Interface substitutions in a nanobody directed at a Fis family transcriptional regulator

The target was a Fis family transcriptional regulator from Gammaproteobacteria.

Target sequence: MRKTDRKIDNELRLKLTEVCEQALKDITGFQWLTHLVNYEDFPNSLMVVCVFDTNENLKNYLQSDDSQALISLIQAEFKTMDIKLKRLGDHIAYDSEENCNQYHNGNWALRLG

Starting nanobody sequence, numbered sequentially along the chain: EVQLVESGGGLVQPGGSLRLSCAASGFPLFDGNWIGWVRRAPGKGEELVAYINTQTGGTDYADSVKGRFTISADISKNTAYLQMNSLRVEDTAVYYCAKARKYSRDLSGHWGQGTLVTVSS

The two are predicted to dock like this:
């Protein structure tokens, strides 16, 4: 990882922590988030994975009037970093502890890798 | 193990319609994956036809099929579909269902065996 990539990665982590803290207050079932990126194709490869506790809570969120809340929070932080993506929604993925438990025995390292 | 089984191909006249199915097993469609259709025409390379985010419903299509093809998914049946309308001779190809790697839009992962669509008078 180049020095500039490490700086970008540190800033992403800090900014997305702010998103995570707000989402924990506002969004039923939200648990945590992380980012995945290949810095050779930044920012196009950037993915933010938002993890909910259950598939039911995740489905309810995605069907709700507030279904754009995570996208809006992330967009605000990416704006402060001058990260420009054509369709931010294509760079946000959703997952659940329920699916990780069922299909990867709770092993997030395996599921994310 | 991940498996994708395509069905619904066949012979159809220009202007006709077909519906392709892709039955998935070994993973739930509601799993943050992109599912798509890729086709391979005789003597040609691969063309991404359509893909869908099975959680958000977001879709994208090749310009050659926009307005004629519709991709969809039925989570309860763990099955994706490609509705093909207004078919043309140039749509003749083997159509493969493809699963992207998790958290990726790259359909270079698992492919089914394919189903042949022939559009001919």
């Amino acid at each position: 990882m180049r020095k500039t990539d490490r700086k970008i990665d540190n800033e992403l982590r800090l900014k997305l922590t702010e998103v995570c803290e707000q989402a924990l207050k506002d969004i039923t079932g939200f648990q945590w988030l992380t980012h995945l990126v290949n810095y050779e194709d930044f920012p196009n490869s950037l993915m933010v994975v938002c993890v909910f506790d259950t598939n039911e809570n995740l489905k309810n969120y995605l069907q709700s009037d507030d279904s754009q809340a995570l996208i809006s929070l992330i967009q605000a932080e990416f704006k402060t970093m001058d990260i420009k993506l054509k369709r931010l929604g294509d760079h946000i993925a959703y997952d659940s502890e329920e699916n990780c438990n069922q299909y990867h025995n709770g092993n997030w390292a395996l599921r994310l890798g | 193990e991940v498996q994708l089984v395509e069905s619904g191909g066949g012979l159809v006249q220009p202007g006709g319609s077909l519906r392709l199915s892709c039955a998935a097993s070994g993973f739930p469609l509601f799993d943050g994956n992109w599912i798509g259709w890729v086709r391979r025409a005789p003597g040609k390379g691969e063309e991404l036809v359509a893909y869908i985010n099975t959680q958000t419903g977001g879709t994208d299509y090749a310009d050659s099929v926009k307005g004629r093809f519709t991709i969809s998914a039925d989570i309860s049946k763990n099955t994706a579909y490609l509705q093909m309308n207004s078919l043309r001779v140039e749509d003749t190809a083997v159509y493969y269902c493809a699963k992207a790697r998790k958290y990726s839009r790259d359909l270079s992962g698992h492919w089914g065996q394919g189903t042949l669509v022939t559009v001919s008078s």

All structures and effects on binding described here were computed predictions, not laboratory measurements.

The first design changed binder glutamine 55 to tyrosine in CDR2 and arginine 105 to tyrosine in CDR3, and predicted binding was improved. Gln55 had contacted target Tyr94 and hydrogen-bonded to its backbone. Tyr55 kept the contact, reached target Leu58 and Leu62 and bonded to Asn99 instead, so its ring and hydroxyl appeared to suit a hydrophobic patch with a polar edge. Tyr105 rested against target Asp90, which the arginine had only grazed. Neither substitution could be credited separately, and both entered the working design.

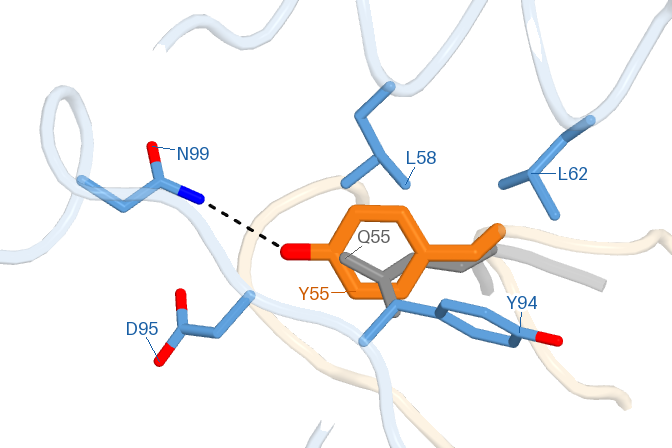
Glutamine 55 to tyrosine, with the old side chain in gray, the new one in orange, and target Leu58, Leu62, Tyr94 and Asn99 in blue. In every panel, a dashed line is a polar contact in that particular model; some don't hold up in repeat predictions, and the text doesn't count them.

Changing tryptophan 34 to tyrosine in CDR1, with tyrosine 105 back to arginine, reduced predicted binding. Trp34 had lain against target Met47, Asp90 and Ala93, whereas Tyr34 found no lasting partner. Arg105 formed a salt bridge with target Asp90, but the nanobody shifted, and its Asn33 and Tyr51 lost hydrogen bonds to the target. The new charge pair apparently did not offset these losses, and neither substitution was kept.

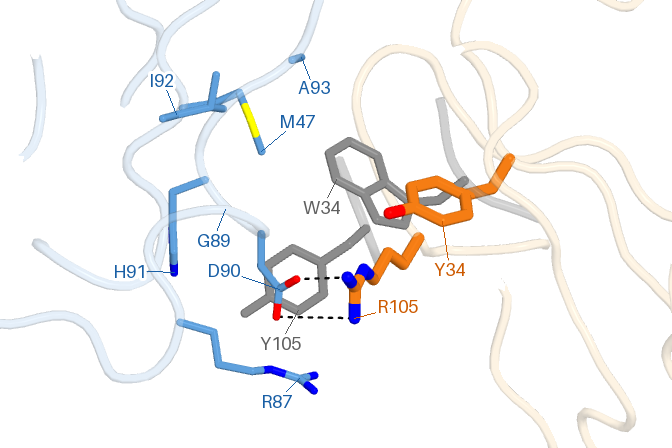
Tryptophan 34 to tyrosine and tyrosine 105 to arginine, with target Met47, Asp90 and Ala93.

Within CDR1, aspartate 31 to glutamate and asparagine 33 to serine together produced a large predicted loss. Asp31 had formed a salt bridge with target Arg111, while Asn33 had touched target Ala93 and hydrogen-bonded to the Tyr94 backbone. Serine may have been too short to reach that strand, but the complex could not be modelled reliably, and the pair was discarded.

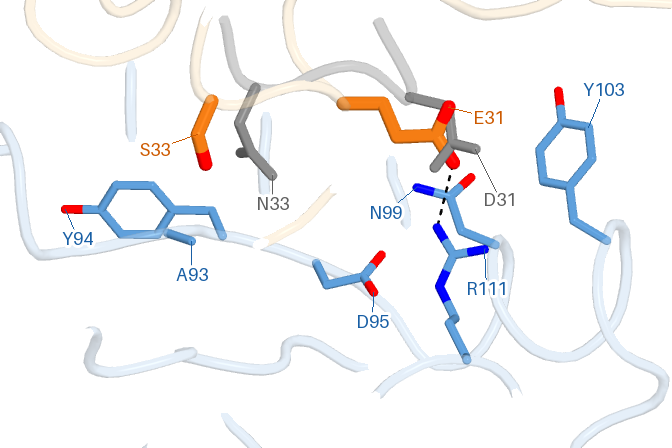
Aspartate 31 to glutamate and asparagine 33 to serine, with target Ala93, Tyr94 and Arg111.

Tyrosine 51 to arginine in CDR2 was combined with tyrosine 105 to tryptophan, and predicted affinity fell. Arg51 replaced a hydrogen bond to target Asp90 with a salt bridge, but also brought its positive charge near target Arg87. Trp105 lay against target Met47 and His91, while binder Trp34 lost contact with Met47 and Ala93. Either charge repulsion or competition between the two bulky rings could have contributed. The working design was retained.

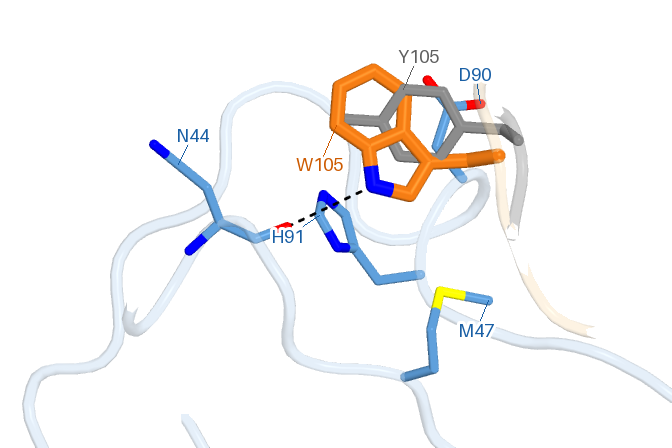
Tyrosine 105 to tryptophan, with target Met47, Asp90 and His91.

A design carrying asparagine 33 to arginine and, in CDR3, tyrosine 103 to phenylalanine was expected to be a much weaker binder. Binder Tyr103 had sat among target Leu36, Val49 and Leu112 and hydrogen-bonded to Asp95. Phenylalanine lacked the hydroxyl for that bond, and arginine was possibly too large for the place of Asn33 beside the target strand. No dependable structure emerged to distinguish these explanations, and both substitutions were dropped.

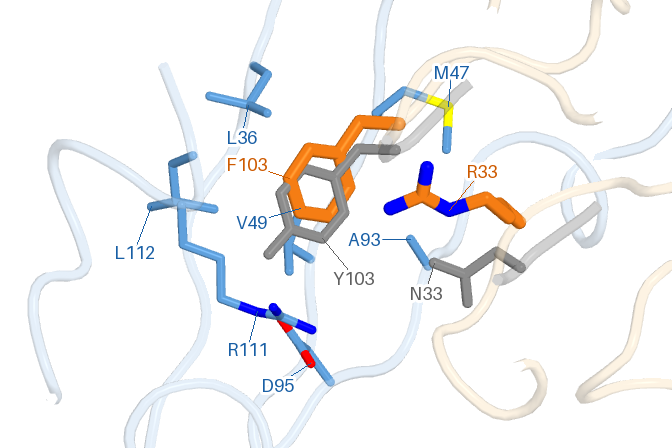
Tyrosine 103 to phenylalanine and asparagine 33 to arginine, with target Leu36, Val49, Ala93 and Asp95.

Tyrosine 55 to valine, paired with serine 104 to aspartate in CDR3, was predicted to weaken binding greatly. The nanobody's placement became uncertain, and the design was set aside. Valine probably could not span target Leu58, Leu62 and Tyr94 as the ring had. However, Ser104 had lightly brushed target Met47, and a charge beside that nonpolar side chain may also have been costly.

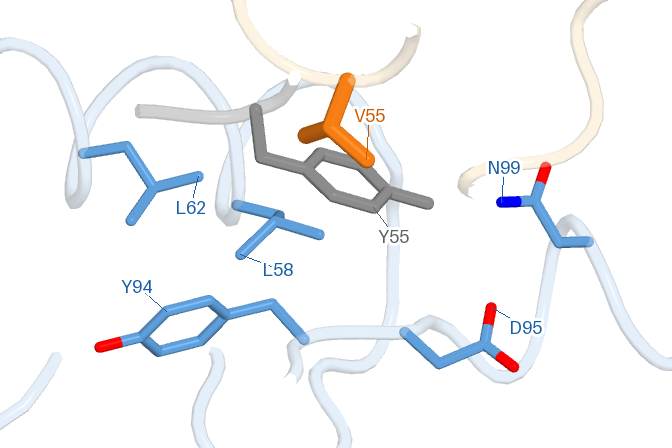
Tyrosine 55 to valine, with target Leu58, Leu62, Tyr94 and Asn99.

With proline 28 to phenylalanine in CDR1 and threonine 56 to lysine in CDR2, predicted affinity fell sharply. Pro28 had leaned on the target's own Tyr103, and Thr56 on target Tyr94. Both replacements were larger, and removing proline may also have loosened the loop, although no credible binding arrangement was available to show this. Neither was carried forward.

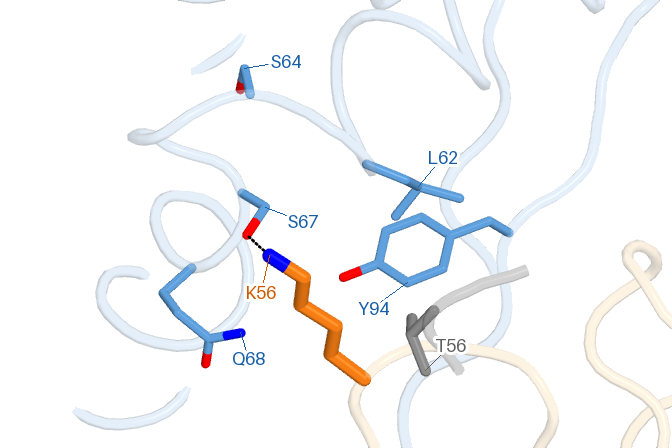
Threonine 56 to lysine, with target Leu62, Gln68 and Tyr94.

Tryptophan 34 to tyrosine was then made alone, and predicted binding was greatly reduced. Tyr34 hydrogen-bonded to target Asp90 and to the backbone of Gly89 and Asp90, but gave up the tryptophan's contacts with Met47 and Ala93. Binder Asn33 and Thr59 also lost hydrogen bonds. This suggested that the broad indole surface was worth more than added polar contacts, and Trp34 stayed.

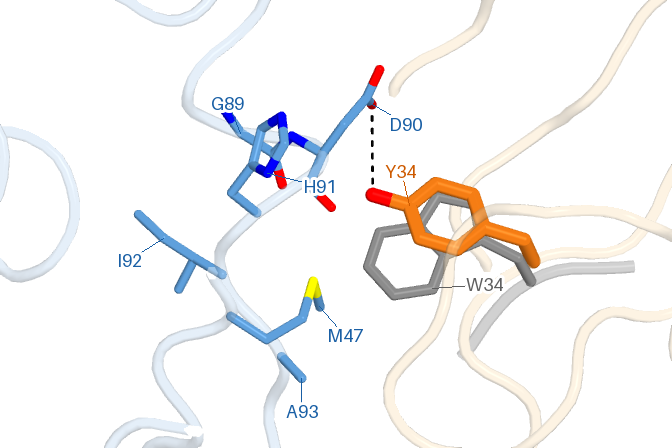
Tryptophan 34 to tyrosine, with target Met47, Gly89, Asp90 and Ala93.

Threonine 56 to tryptophan and tyrosine 103 to valine jointly gave a large predicted loss. Valine could offer neither the tyrosine's side-chain bond to target Asp95 nor its reach across Leu36, Val49 and Leu112, while tryptophan may have crowded target Tyr94. These remained inferences because the binding mode was unresolved, and the working design stood.

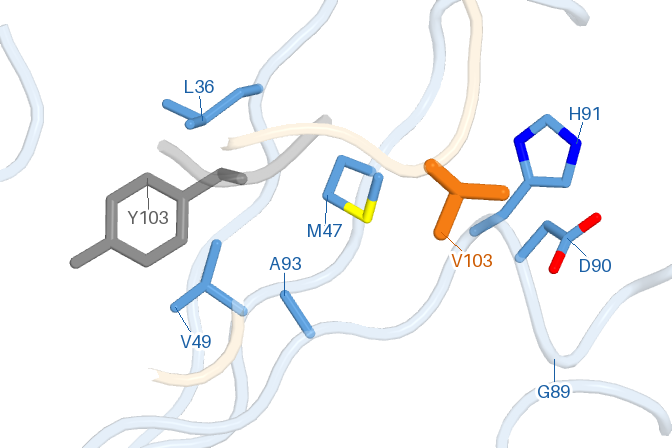
Tyrosine 103 to valine, overlaid on the earlier design's pose, with target Leu36, Met47, Val49 and Ala93.

Aspartate 31 to glutamate on its own was predicted to strengthen binding. Glu31 preserved the salt bridge with target Arg111 and the contact with target Tyr103. It lost a hydrogen bond to target Asn99 but no longer lay near the negative Asp95, so the longer side chain may have relieved repulsion. Glu31 joined the working design. The result also pointed to Ser33 as the likelier cause of the loss when the two had been combined.

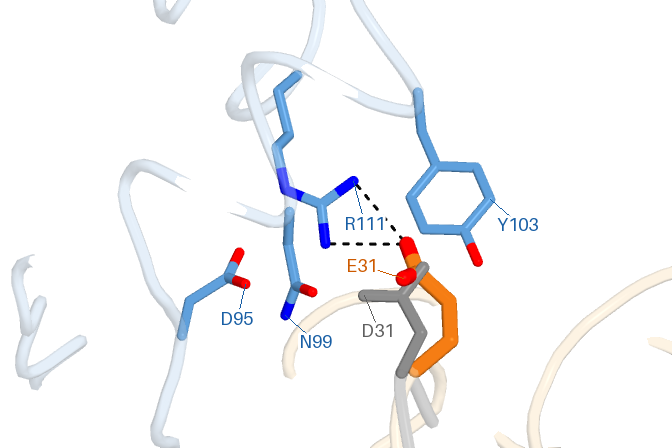
Aspartate 31 to glutamate, with target Asp95, Asn99, Tyr103 and Arg111.

When phenylalanine 30 to asparagine in CDR1 accompanied tryptophan 34 to tyrosine, predicted affinity fell steeply. Phe30 had touched target Asn55, whereas Asn30 made no persistent contact. Tyr34 hydrogen-bonded to target Asp90 but again failed to engage Met47 and Ala93, and binder Thr56 and Thr59 lost contacts too. The outcome agreed with those of the other Tyr34 designs, leaving the effect of Asn30 unknown. Both were rejected.

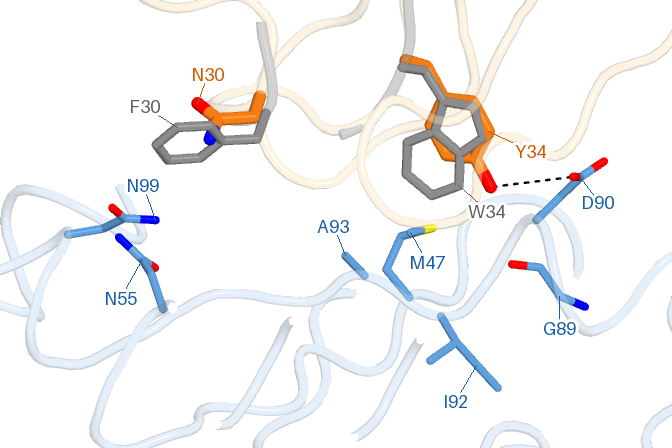
Tryptophan 34 to tyrosine and phenylalanine 30 to asparagine, with target Met47, Asn55, Asp90 and Ala93.

The single substitution of phenylalanine 30 to tryptophan was expected to yield a far weaker binder. No trustworthy complex was obtained, and the modest contact of Phe30 with target Asn55 did not explain so large an effect. The bigger ring may have fitted poorly in the loop as it then stood. The working design kept Phe30.

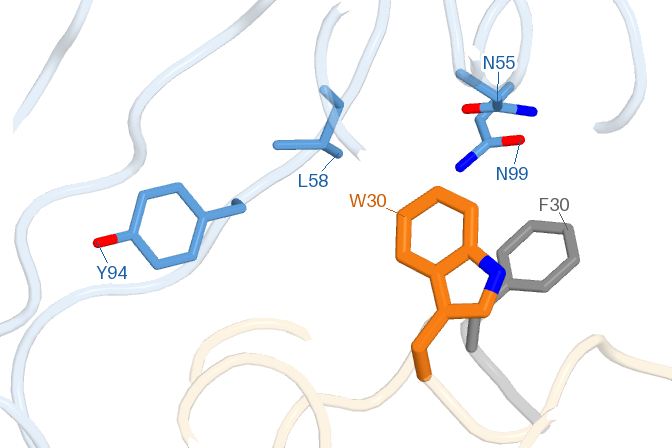
Phenylalanine 30 to tryptophan, with target Asn55, Leu58, Tyr94 and Asn99.

Tyrosine 55 to aspartate together with tyrosine 103 to histidine greatly reduced predicted binding. Each tyrosine had joined hydrophobic contact to a hydrogen bond. Aspartate would have put a charge beside target Leu58 and Leu62, and histidine a smaller, more polar ring beside target Leu36 and Val49. The nanobody could not be positioned with any certainty, and the pair was not adopted.

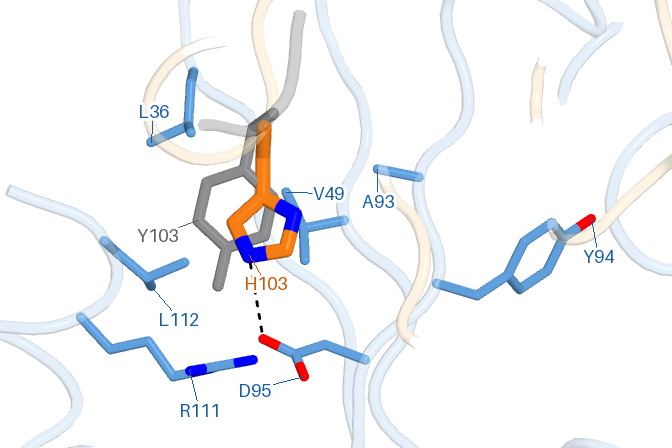
Tyrosine 103 to histidine, with target Leu36, Val49, Asp95 and Leu112.

Changing only tyrosine 55 to tryptophan brought a large predicted loss. Trp55 still met target Leu58 and Leu62, and it added contact with target Asn55 and a hydrogen bond to the Tyr94 backbone. It lacked, however, the tyrosine's packing against Tyr94 and its bond to Asn99. Aromatic character alone therefore seemed insufficient, and Tyr55 was retained.

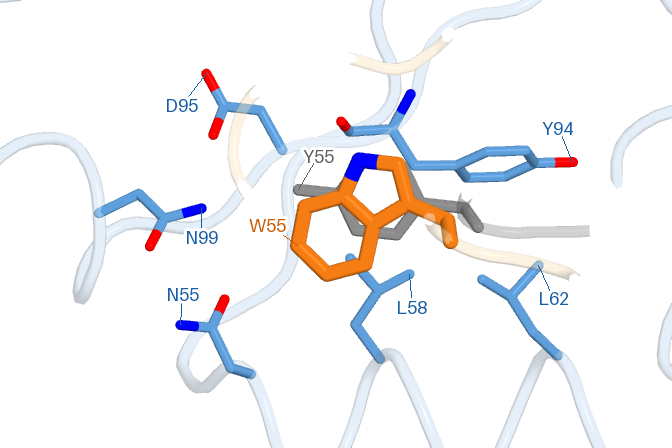
Tyrosine 55 to tryptophan, with target Asn55, Leu58, Leu62, Tyr94 and Asn99.

Tyrosine 103 to arginine was predicted to weaken binding severely. Although arginine could in principle have paired with target Asp95, no convincing bound structure was found. A flexible, charged side chain was probably a poor replacement for a ring among target Leu36, Val49 and Leu112, and the substitution was discarded.

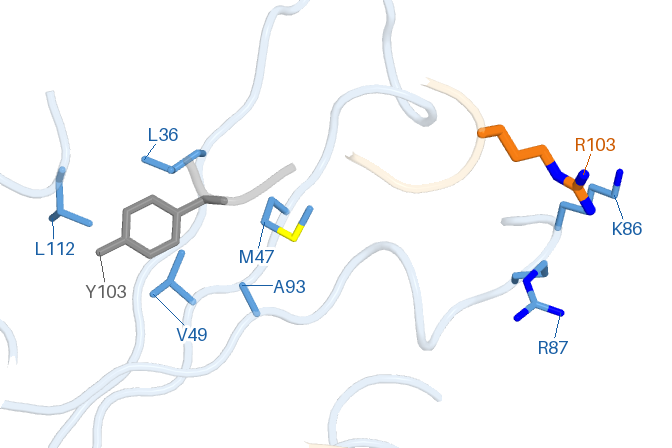
Tyrosine 103 to arginine, overlaid on the earlier design's pose, with target Leu36, Val49 and Leu112.

After tyrosine 55 was changed to isoleucine, predicted affinity fell markedly. The interface was too uncertain to interpret, but isoleucine had neither a ring to lay against target Tyr94 nor a hydroxyl for Asn99. Taken with the valine, aspartate and tryptophan designs, this suggested that the site favored tyrosine's particular shape and polarity. The working design was left as it was.

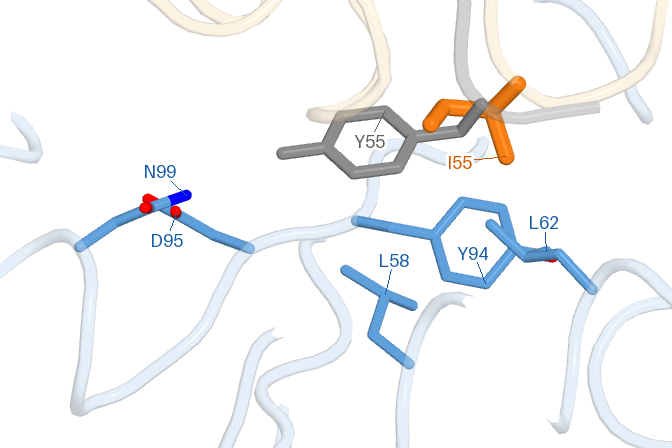
Tyrosine 55 to isoleucine, with target Leu58, Leu62, Tyr94 and Asn99.

Phenylalanine 30 to tryptophan, combined with glutamate 31 back to aspartate, gave a predicted gain. Where Phe30 had touched target Asn55, Trp30 lay against the helical target residues Asn99 and Tyr103. Asp31 kept the salt bridge to target Arg111 but lacked the glutamate's contact with target Tyr103, and binder Tyr103 regained contact with target Ala93. Since Trp30 had been strongly unfavorable beside Glu31, the shorter aspartate may have left room for the indole on the helix. Both substitutions were adopted.

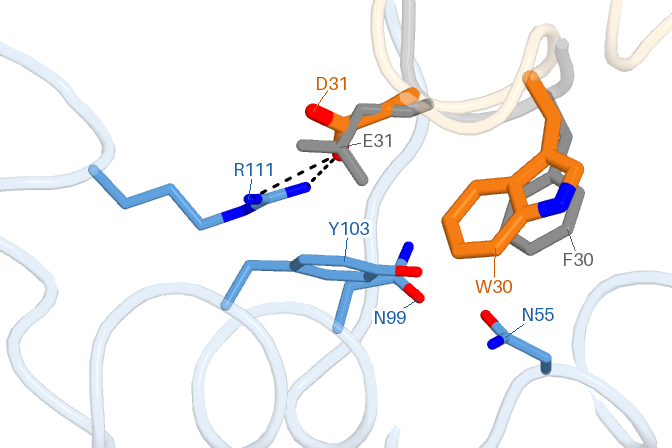
Phenylalanine 30 to tryptophan and glutamate 31 to aspartate, with target Asn55, Asn99, Tyr103 and Arg111.

This design was the best overall. Its interface was modelled with confidence, and it was expected to be a much stronger binder than the starting nanobody, from which it differed by phenylalanine 30 to tryptophan, glutamine 55 to tyrosine and arginine 105 to tyrosine.

Final nanobody sequence: EVQLVESGGGLVQPGGSLRLSCAASGFPLWDGNWIGWVRRAPGKGEELVAYINTYTGGTDYADSVKGRFTISADISKNTAYLQMNSLRVEDTAVYYCAKARKYSYDLSGHWGQGTLVTVSS

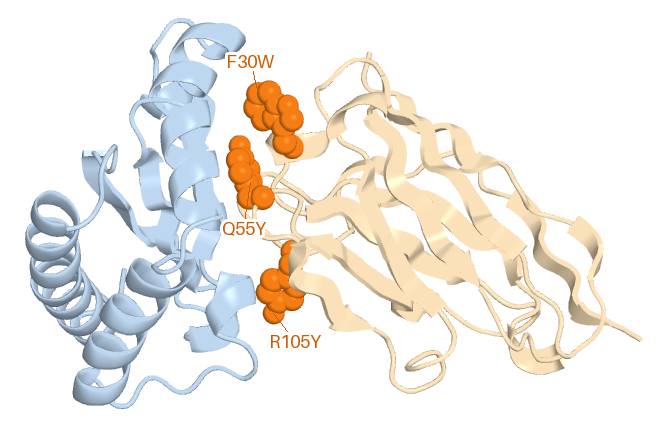
The whole final complex, with the target in pale blue, the binder in pale orange and the side chains that differ from the start as orange spheres.

Overall, the predictions favored an interface carried by aromatic side chains at binder positions 34, 55 and 103. Tryptophan at 34 covered target Met47, Asp90 and Ala93. Tyrosines at 55 and 103 each occupied a hydrophobic patch while hydrogen-bonding to target Asn99 and Asp95, respectively. Around them, the preferred design used Asn33 to bond to the target backbone, Tyr51 and Tyr105 to meet target Asp90, Thr59 and Asp60 to hold target Arg87, and compact residues at 28 and 56, although none of these was tested alone. An acidic residue at 31 paired with target Arg111, and its preferred length depended on its neighbor: glutamate beside Phe30, but aspartate beside Trp30.

The predictions argued against tyrosine at 34, against aliphatic or bulkier replacements for Tyr55, and against placing charges on either hydrophobic patch. They generally disfavored giving up aromatic packing for new hydrogen bonds or salt bridges, and they supported choosing positions 30 and 31 as a pair.